# Reading a minibinder's interface with Leptonema illini TetR, edit by edit

The surface in question was a mostly helical face of the regulatory protein TetR from Leptonema illini. It had a hydrophobic strip running between helices, with arginines along one side and glutamates along the other. A 72-residue, three-helix minibinder covered it. Every structure and every effect on binding below was a computational judgment of a modelled interface, and nothing was measured.

Target sequence: MTLKRKSATEKRPERTRGPYHHGNLKAELLRVGMRLLEKEGEEALSMRRLATEIGVSPAAAYRHFESKNHLLAGLVERGFQLLIRSTLRGAEADVIAAMRRYGTGYLRFAIRHPRLYRLLFQEPLYALSDSDGPIVRSAEPAFTLLVEMCQAGIEQKAFRPQSPVSMAHAAWALVHGFAHLKTESCLPPGLDTQSDFLLAHEALLKGWS

Starting binder: MSERSAAYSRENFRAVLRAMLKLVKFALKTTTDPEDRRWYEELDRKIERVLENPGNPEDMEEMLAFVDESED

Computed backbone of the complex, before any changes:
């Protein structure tokens, strides 16, 4: 059973270049860039290093990303999409259960990709987007989903009548706060991000009831 | 489940589903990974089916099972 995988410390048996002969270089640059970011940090990224890792010329890489900052903007777009997917796996018919799982799914992304999570919220990358960047453009639909869940809880009488927008702000601030703490190089003592989030989230739900 | 609770769930849940669909469509516009695109396309279809056939609980169950797929 096992193959295993998971000792990523070993050259796993089936890793080859065979299936990926530069058919989509842009996607490959993002995939490798995300891996380097997670492993070594933003300072380790350069267009020349990505080209070397993939086995293409620097000129080929620059045809897809005009600069390192354009590459970083592409990583932000991909990272936000992964965050959305991790969060949406929490969907439930029971809206209150969905709110819990929405939060833990959000945190699962931040725990798995702490450096990418931090990158998502760097303000200068907004300025490089041709169309208001994915964070700005996705903020409305992501926030709207949270507001609608809070509203549903009010309609079900699980929560007292109150502002669902204010409730959504509180819930997002809570989950973002725990996610941000996970990205810091000096972690708070004894932090168990998922468990501590859930404890705080239950207090929030109780305060809204 | 009382009749009043069921009525609440149907209407409020549709609003949640529409907001979720909006986010999925945003993700589809920005994804560059074929596996992720396929996942969002399938979720888009399942949410739309639920919204088009509000009286069919099997559509809801299929959508929820899809997002809750386990990892081995």
């Amino acid at each position: 059973m096992t193959l295993k995988r998971k000792s990523a410390t070993e050259k796993r048996p089936e890793r080859t270049r065979g299936p990926y002969h530069h058919g989509n270089l842009k996607a490959e640059l993002l995939r490798v860039g995300m891996r380097l970011l997670e492993k070594e940090g933003e300072e380790a990224l350069s267009m020349r290093r990505l080209a070397t890792e993939i086995g293409v010329s620097p000129a080929a890489a620059y045809r897809h990303f005009e600069s390192k900052n354009h590459l970083l903007a592409g990583l932000v777009e991909r990272g936000f999409q992964l965050l959305i997917r991790s969060t949406l796996r929490g969907a439930e018919a029971d809206v209150i259960a969905a709110m819990r799982r929405y939060g833990t799914g959000y945190l699962r992304f931040a725990i798995r990709h702490p450096r990418l999570y931090r990158l998502l919220f760097q303000e200068p990358l907004y300025a490089l987007s041709d169309s208001d960047g994915p964070i700005v453009r996705s903020a409305e639909p992501a926030f709207t989903l949270l507001v609608e869940m809070c509203q549903a809880g009010i309609e079900q009488k699980a929560f007292r009548p109150q502002s669902p927008v204010s409730m959504a702000h509180a819930a997002w601030a809570l989950v973002h706060g725990f996610a941000h703490l996970k990205t810091e190089s000096c972690l708070p003592p004894g932090l168990d991000t998922q468990s501590d989030f859930l404890l705080a989230h239950e207090a929030l739900l109780k305060g809204w009831s | 489940m009382s009749e009043r609770s069921a009525a609440y769930s149907r209407e409020n849940f549709r609003a949640v589903l529409r907001a979720m669909l909006k986010l999925v469509k945003f993700a589809l516009k920005t994804t560059t990974d074929p596996e992720d695109r396929r996942w969002y396309e399938e979720l888009d279809r399942k949410i739309e089916r639920v919204l088009e056939n509000p009286g069919n609980p099997e559509d809801m169950e299929e959508m929820l099972a899809f997002v809750d797929e386990s990892e081995d």

At the start, binder helix 1 lay along target I84, L88, P141, L145 and M149. Helix 2 faced target Q81 and R85, and helix 3 met the target loop around A91. Each mutant was compared with the baseline, meaning the best design up to that point. Edits always refer to the binder.

## 1. F26E, V67L, E71D

Predicted affinity decreased. In helix 1, F26 had rested against target I84, R137 and S138, whereas the glutamate reached only P141. L67 in helix 3 settled against target L88. In the C-terminal tail, the shorter D71 traded a salt bridge with target R112 for a backbone hydrogen bond to R89. No single edit could be blamed, and the starting design stayed.

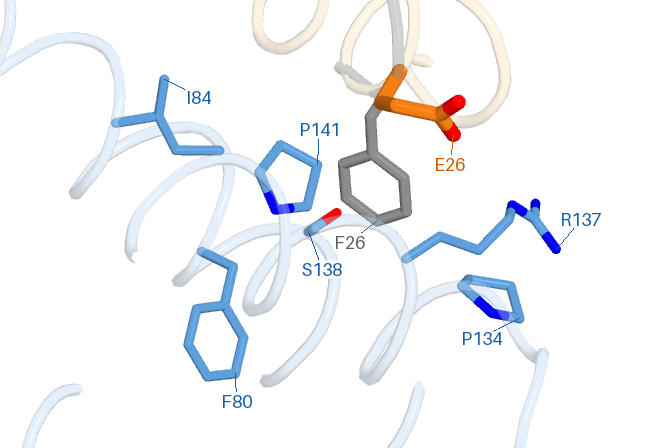
F26E near target I84, R137, S138 and P141, with the old side chain gray, the new one orange and target residues blue. Each close-up shows one of several predicted models, with close polar atoms joined by dashes; a bond that most other predictions lack is treated as absent in the text.

## 2. Y8V, L23Q, E69R

This mutant was predicted to weaken binding sharply and was dropped. The model could no longer place the binder reliably. Loop residues Y8 and E69 had made no consistent contact, but L23 in helix 1 had nestled among target I84, P141 and A142. A polar amide in that greasy patch was the likeliest cause.

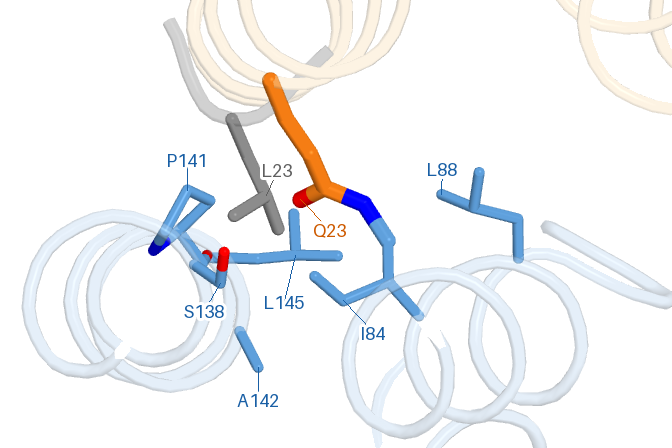
L23Q with target I84, L88, P141, A142 and L145.

## 3. V16E, L43V

Predicted affinity fell steeply, so the baseline stood. Again, no trustworthy binding arrangement emerged. V16 in helix 1 had sat against target E148 and M149, so a glutamate there would probably bury a charge beside another acid. L43 in helix 2 had only grazed target L88, though shrinking it may have disturbed the binder's own core.

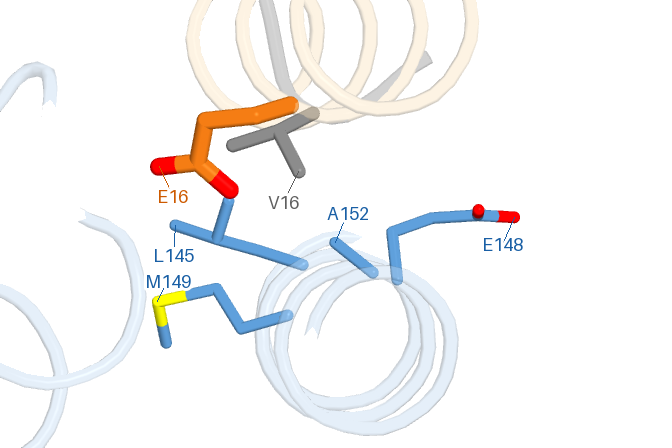
V16E, laid onto the earlier design's pose, with target L145, E148, M149 and A152.

## 4. A15R, M20K, Y40F

Together these were predicted to strengthen binding, and they became the baseline. In helix 1, A15 had hardly reached target E148, while arginine lay along it and formed a salt bridge with E155. K20 kept methionine's contact with target L88 and exchanged A91 for L145, presumably using its hydrocarbon stem. In helix 2, F40 gave up tyrosine's hydrogen bonds to the target backbone but stayed against I84 and R85. Charge pairing at position 15 was a plausible contributor, though it was not isolated.

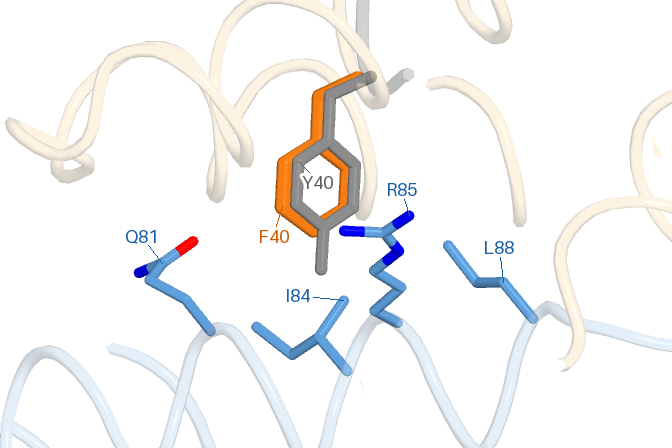
Y40F with target Q81, I84, R85 and L88.

## 5. N12A, F26E, A27S, T30V

Predicted affinity increased, and all four helix 1 edits were carried forward. A12 lost asparagine's hydrogen bonds but still touched target A152, while binder R15 gained contact with target Q151, A152 and E155. A smaller neighbour may have given it room.

Further along, E26 kept only target P141 from phenylalanine's broader footprint. S27 hydrogen-bonded to target Q81, a job T30 had done, and V30 leaned on Q81, P134 and R137. The aromatic ring at 26 was evidently dispensable in this combination.

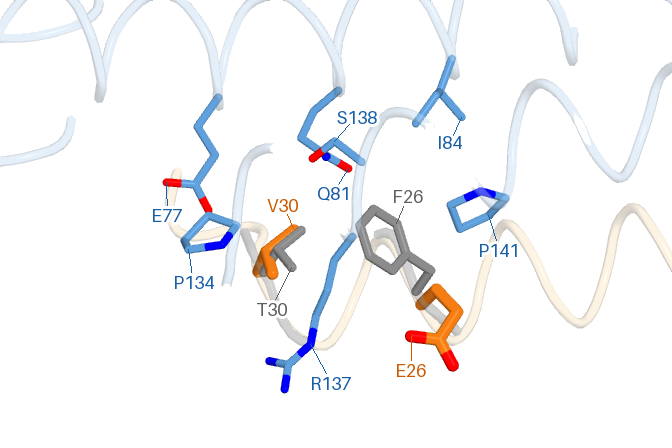
F26E and T30V with target Q81, I84, P134, R137 and P141.

## 6. R15L, D33E, E35P, D72V

A large decrease in predicted affinity ruled this mutant out. The binder shifted on the target. L15 lost the salt bridges to target E148 and E155, and loop residue 33 left target R31 and R78 for K26 and L30. The terminal V72 gave up a salt bridge with target R112 and landed among L82, R85, S86 and F109. P35, early in helix 2, made no lasting contact. The new hydrophobic contacts apparently did not make up for the lost charge pairs.

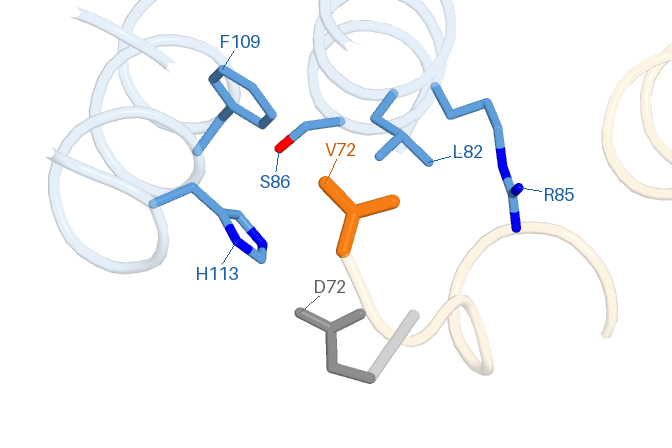
D72V, with the old binder laid onto the new pose, near target L82, R85, S86 and F109.

## 7. V67L, S70P

This pair was predicted to strengthen binding and joined the baseline. V67 in helix 3 had touched target R89 and A91, whereas L67 made a backbone-to-backbone hydrogen bond with G90. Position 70 only brushed target R89 before and after, but binder E71 gained a hydrogen bond to target S86. Proline may have stiffened the tail in a useful shape.

With F26E and V67L both now accepted, E71D became the main suspect in mutant 1, although the backgrounds differed.

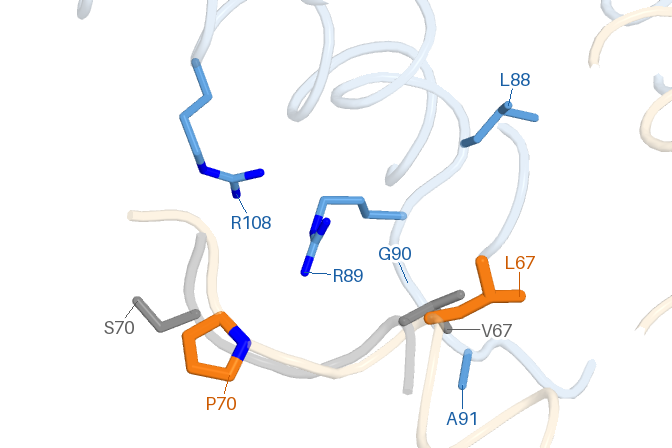
V67L and S70P beside target L88, R89, G90 and A91.

## 8. R10D, K22Y, E35D

Predicted affinity was essentially unchanged, and the edits were not kept. Position 10 in helix 1 stayed clear of the target, and position 35 remained marginal near target R85. Y22, also in helix 1, added a hydrogen bond to target E140 and touched P141, where lysine had made no regular contact. These additions at the rim brought no net predicted gain.

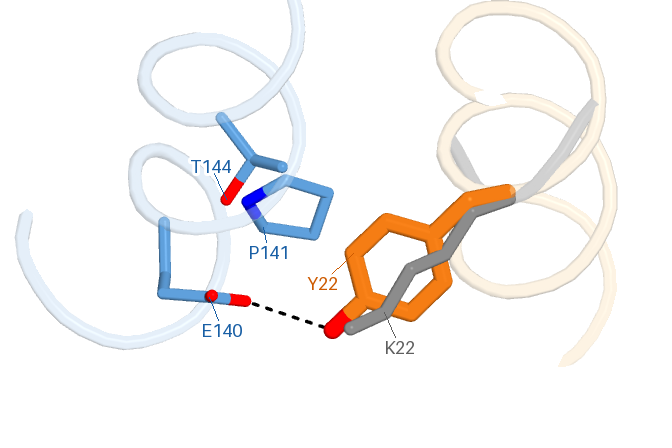
K22Y with target E140, P141 and T144.

## 9. A6R, R15I, D36Y

The combination was predicted to weaken binding greatly and was discarded. I15 touched target A152 and Q156 but could not pair with E148 or E155. In helix 2, Y36 lay against target R78, Q81, L82 and R85, replacing aspartate's salt bridges to those arginines. R6, in the N-terminal loop, found no partner. The binder moved, and its Y8 lost hold of target A93 through V95. Removing charge pairs at both ends of the interface probably let it slide.

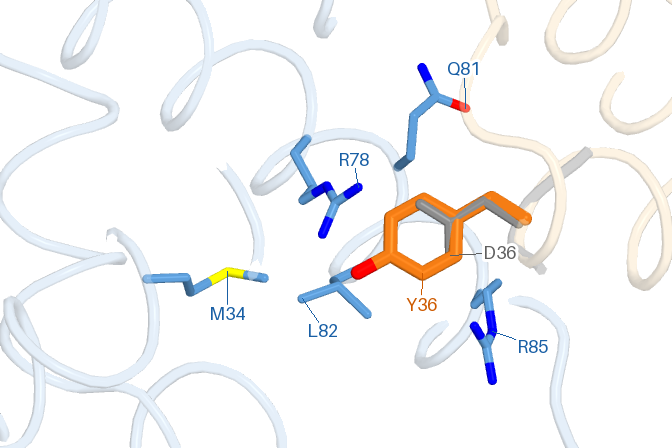
D36Y with target R78, Q81, L82 and R85.

## 10. F40V, E69K, E71Y

Predicted affinity went down, leaving the baseline in place. The smaller V40 still touched target R85 but no longer reached I84. Y71 kept contact with target R89 while losing the hydrogen bond to S86 and the salt bridges to R89 and R112. K69 preserved the backbone hydrogen bond to target R89, but its positive charge seemed a poor match for this arginine-rich edge.

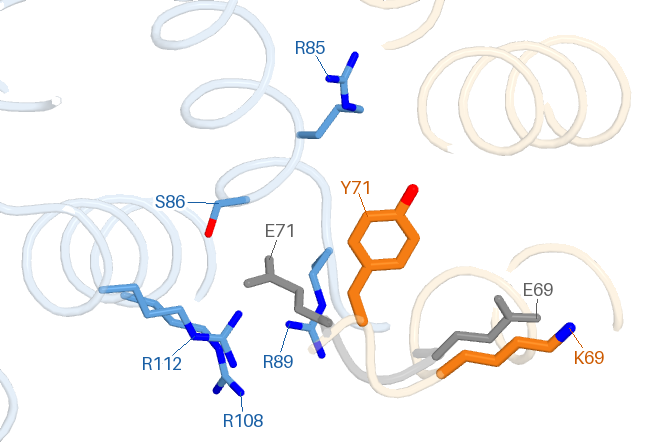
E71Y and E69K near target R85, S86, R89, R108 and R112.

## 11. E26I, V30S, E69W, E71L

These edits were predicted to weaken binding, and none was retained. I26 touched target P141 just as glutamate had. S30 hydrogen-bonded to target Q81 but lost R137. In the tail, W69 dropped the backbone bond to target R89, and L71 touched that arginine without any of glutamate's polar interactions. As in mutant 10, a less acidic tail was a reasonable explanation.

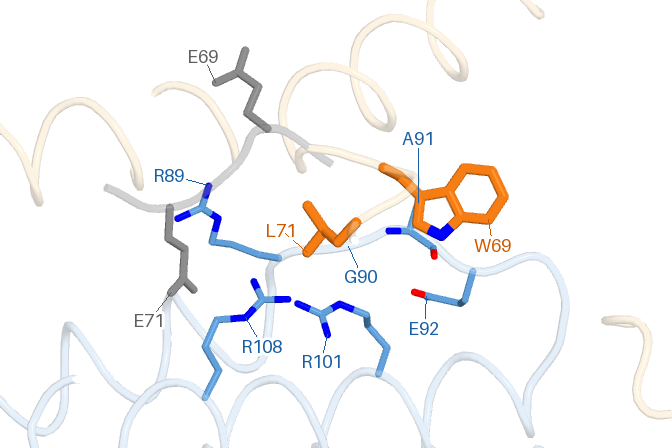
E71L and E69W, with the old binder laid onto the new pose, near target R89, G90, A91 and R108.

## 12. R15F, K20S, D68E

Predicted affinity decreased, so the baseline held. F15 merely skimmed target E148, with no salt bridges. S20 seemed too short to fill the space against target L88 and L145. In helix 3, E68 lost aspartate's contact with target A91 and only grazed R89 and R101. All three positions loosened, so any of them could have contributed.

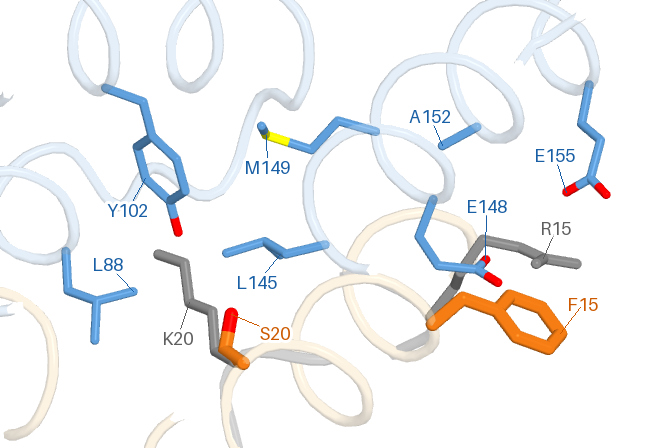
R15F and K20S with target L88, L145, E148 and E155.

## 13. R15L, V30T, E35Q, D72E

Here predicted affinity dropped heavily, and the mutant was set aside. The binder shifted again, with L15 keeping only target A152. T30 hydrogen-bonded to target Q81 and stayed against R137, while Q35 and E72 lost contacts that had been faint anyway.

Every hydrophobic replacement for R15 had come with weaker predicted binding, always alongside other edits. The starting alanine had allowed a stable placement, so the large drops may have reflected awkward bulk as well as lost charge.

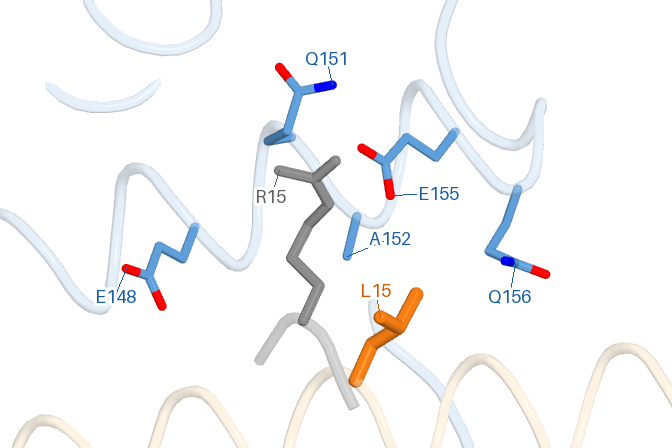
R15L with target E148, Q151, A152, E155 and Q156.

## 14. K20E, S27A

The pair was predicted to weaken binding and was not adopted. A27 could not make serine's hydrogen bond to target Q81. E20 touched target L88 and L145 just as lysine had, so its contacts explained little, though a carboxylate on a shorter stem may suit that hydrophobic spot less well. Binder Y8 also let go of target A93 and D94.

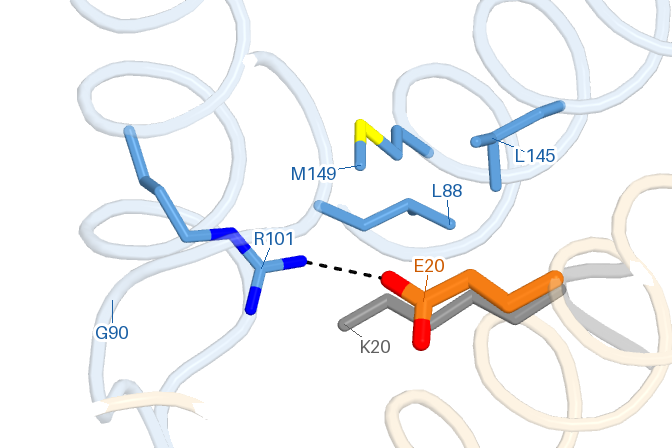
K20E with target L88, R101, L145 and M149.

## 15. A12M, P34I

Predicted affinity declined, and the baseline was kept. M12 added target E155 to alanine's contact with A152, but binder Y8 again lost target A93 and D94. At the start of helix 2, I34 lost proline's faint contact with target N24 and A27. Crowding at 12 or the loss of a helix-starting proline could have been responsible, but the contacts did not settle it.

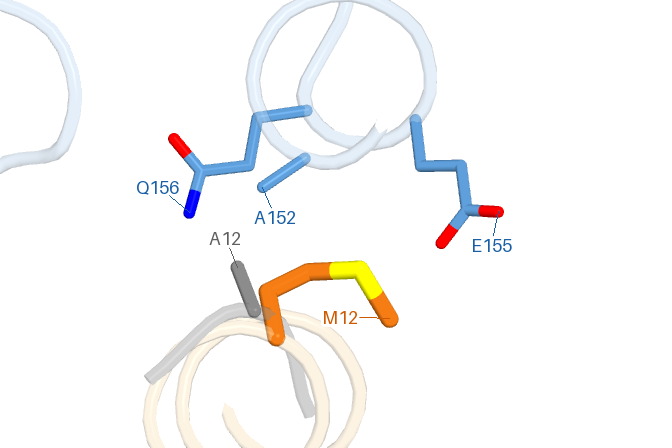
A12M with target A152, E155 and Q156.

## 16. R4E, V30T, D33H

Predicted binding stayed about level, and the baseline was not replaced. In the N-terminal loop, E4 lost arginine's hydrogen bond to the backbone of target K157. T30 sat against target P134 and R137, and H33 still touched target R78 without the salt bridge. These peripheral polar contacts appeared expendable, and V30T looked an unlikely cause of the drop in mutant 13.

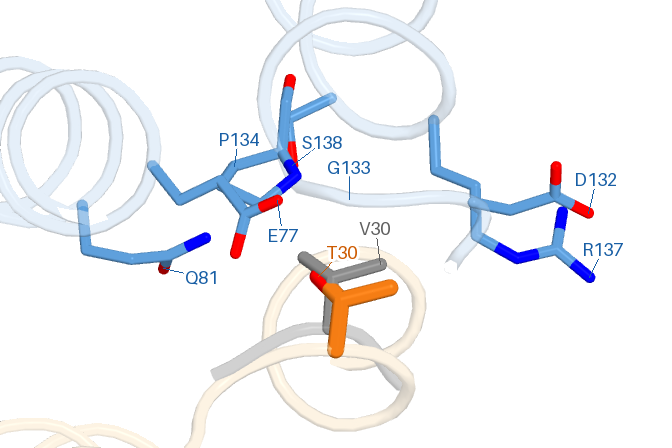
V30T with target Q81, P134 and R137.

## What this target wants from a binder

The best design was mutant 7, which carried N12A, A15R, M20K, F26E, A27S, T30V, Y40F, V67L and S70P. Its predicted affinity was far higher than that of the starting binder, and its interface was modelled with confidence.

Final binder: MSERSAAYSREAFRRVLRAKLKLVKESLKVTTDPEDRRWFEELDRKIERVLENPGNPEDMEEMLAFLDEPED

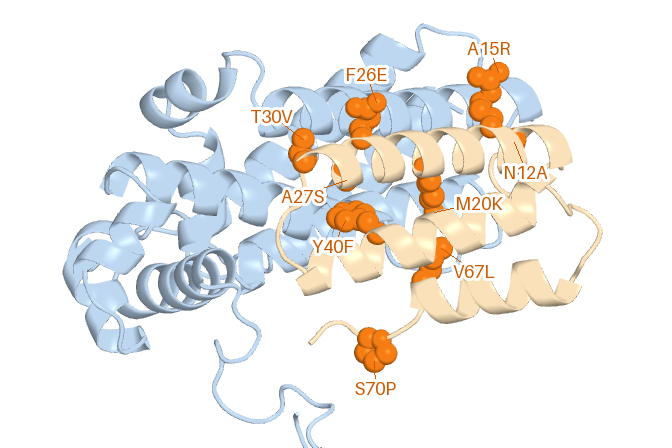
The final complex, with the target pale blue, the binder pale orange and side chains that differ from the start as orange spheres.

Edits always came in groups, so the preferences at single positions are inferences. In the centre, the predictions favored hydrophobic binder residues: V16 against target M149, L23 against I84, L88 and P141, and F40 against I84 and R85. Position 20 suited a long side chain such as lysine, lying across target L88 and L145.

Around that core, they favored complementary charges: binder R15 for target E148 and E155, D36 for R78 and R85, and E71 for R89 and R112. A small residue at binder position 12, a serine at 27 to hydrogen-bond with target Q81, and the L67 and P70 pair beside the target's R89 to A91 loop completed the fit. Binder positions 4, 10, 22, 30, 33 and 35 tolerated some change.

The predictions argued against polar or charged residues at 16 and 23, shrinking 20 or 40, and shortening E71. They also argued against trading the charges at 15, 36 and 71 for hydrophobic bulk, even where it made new contacts.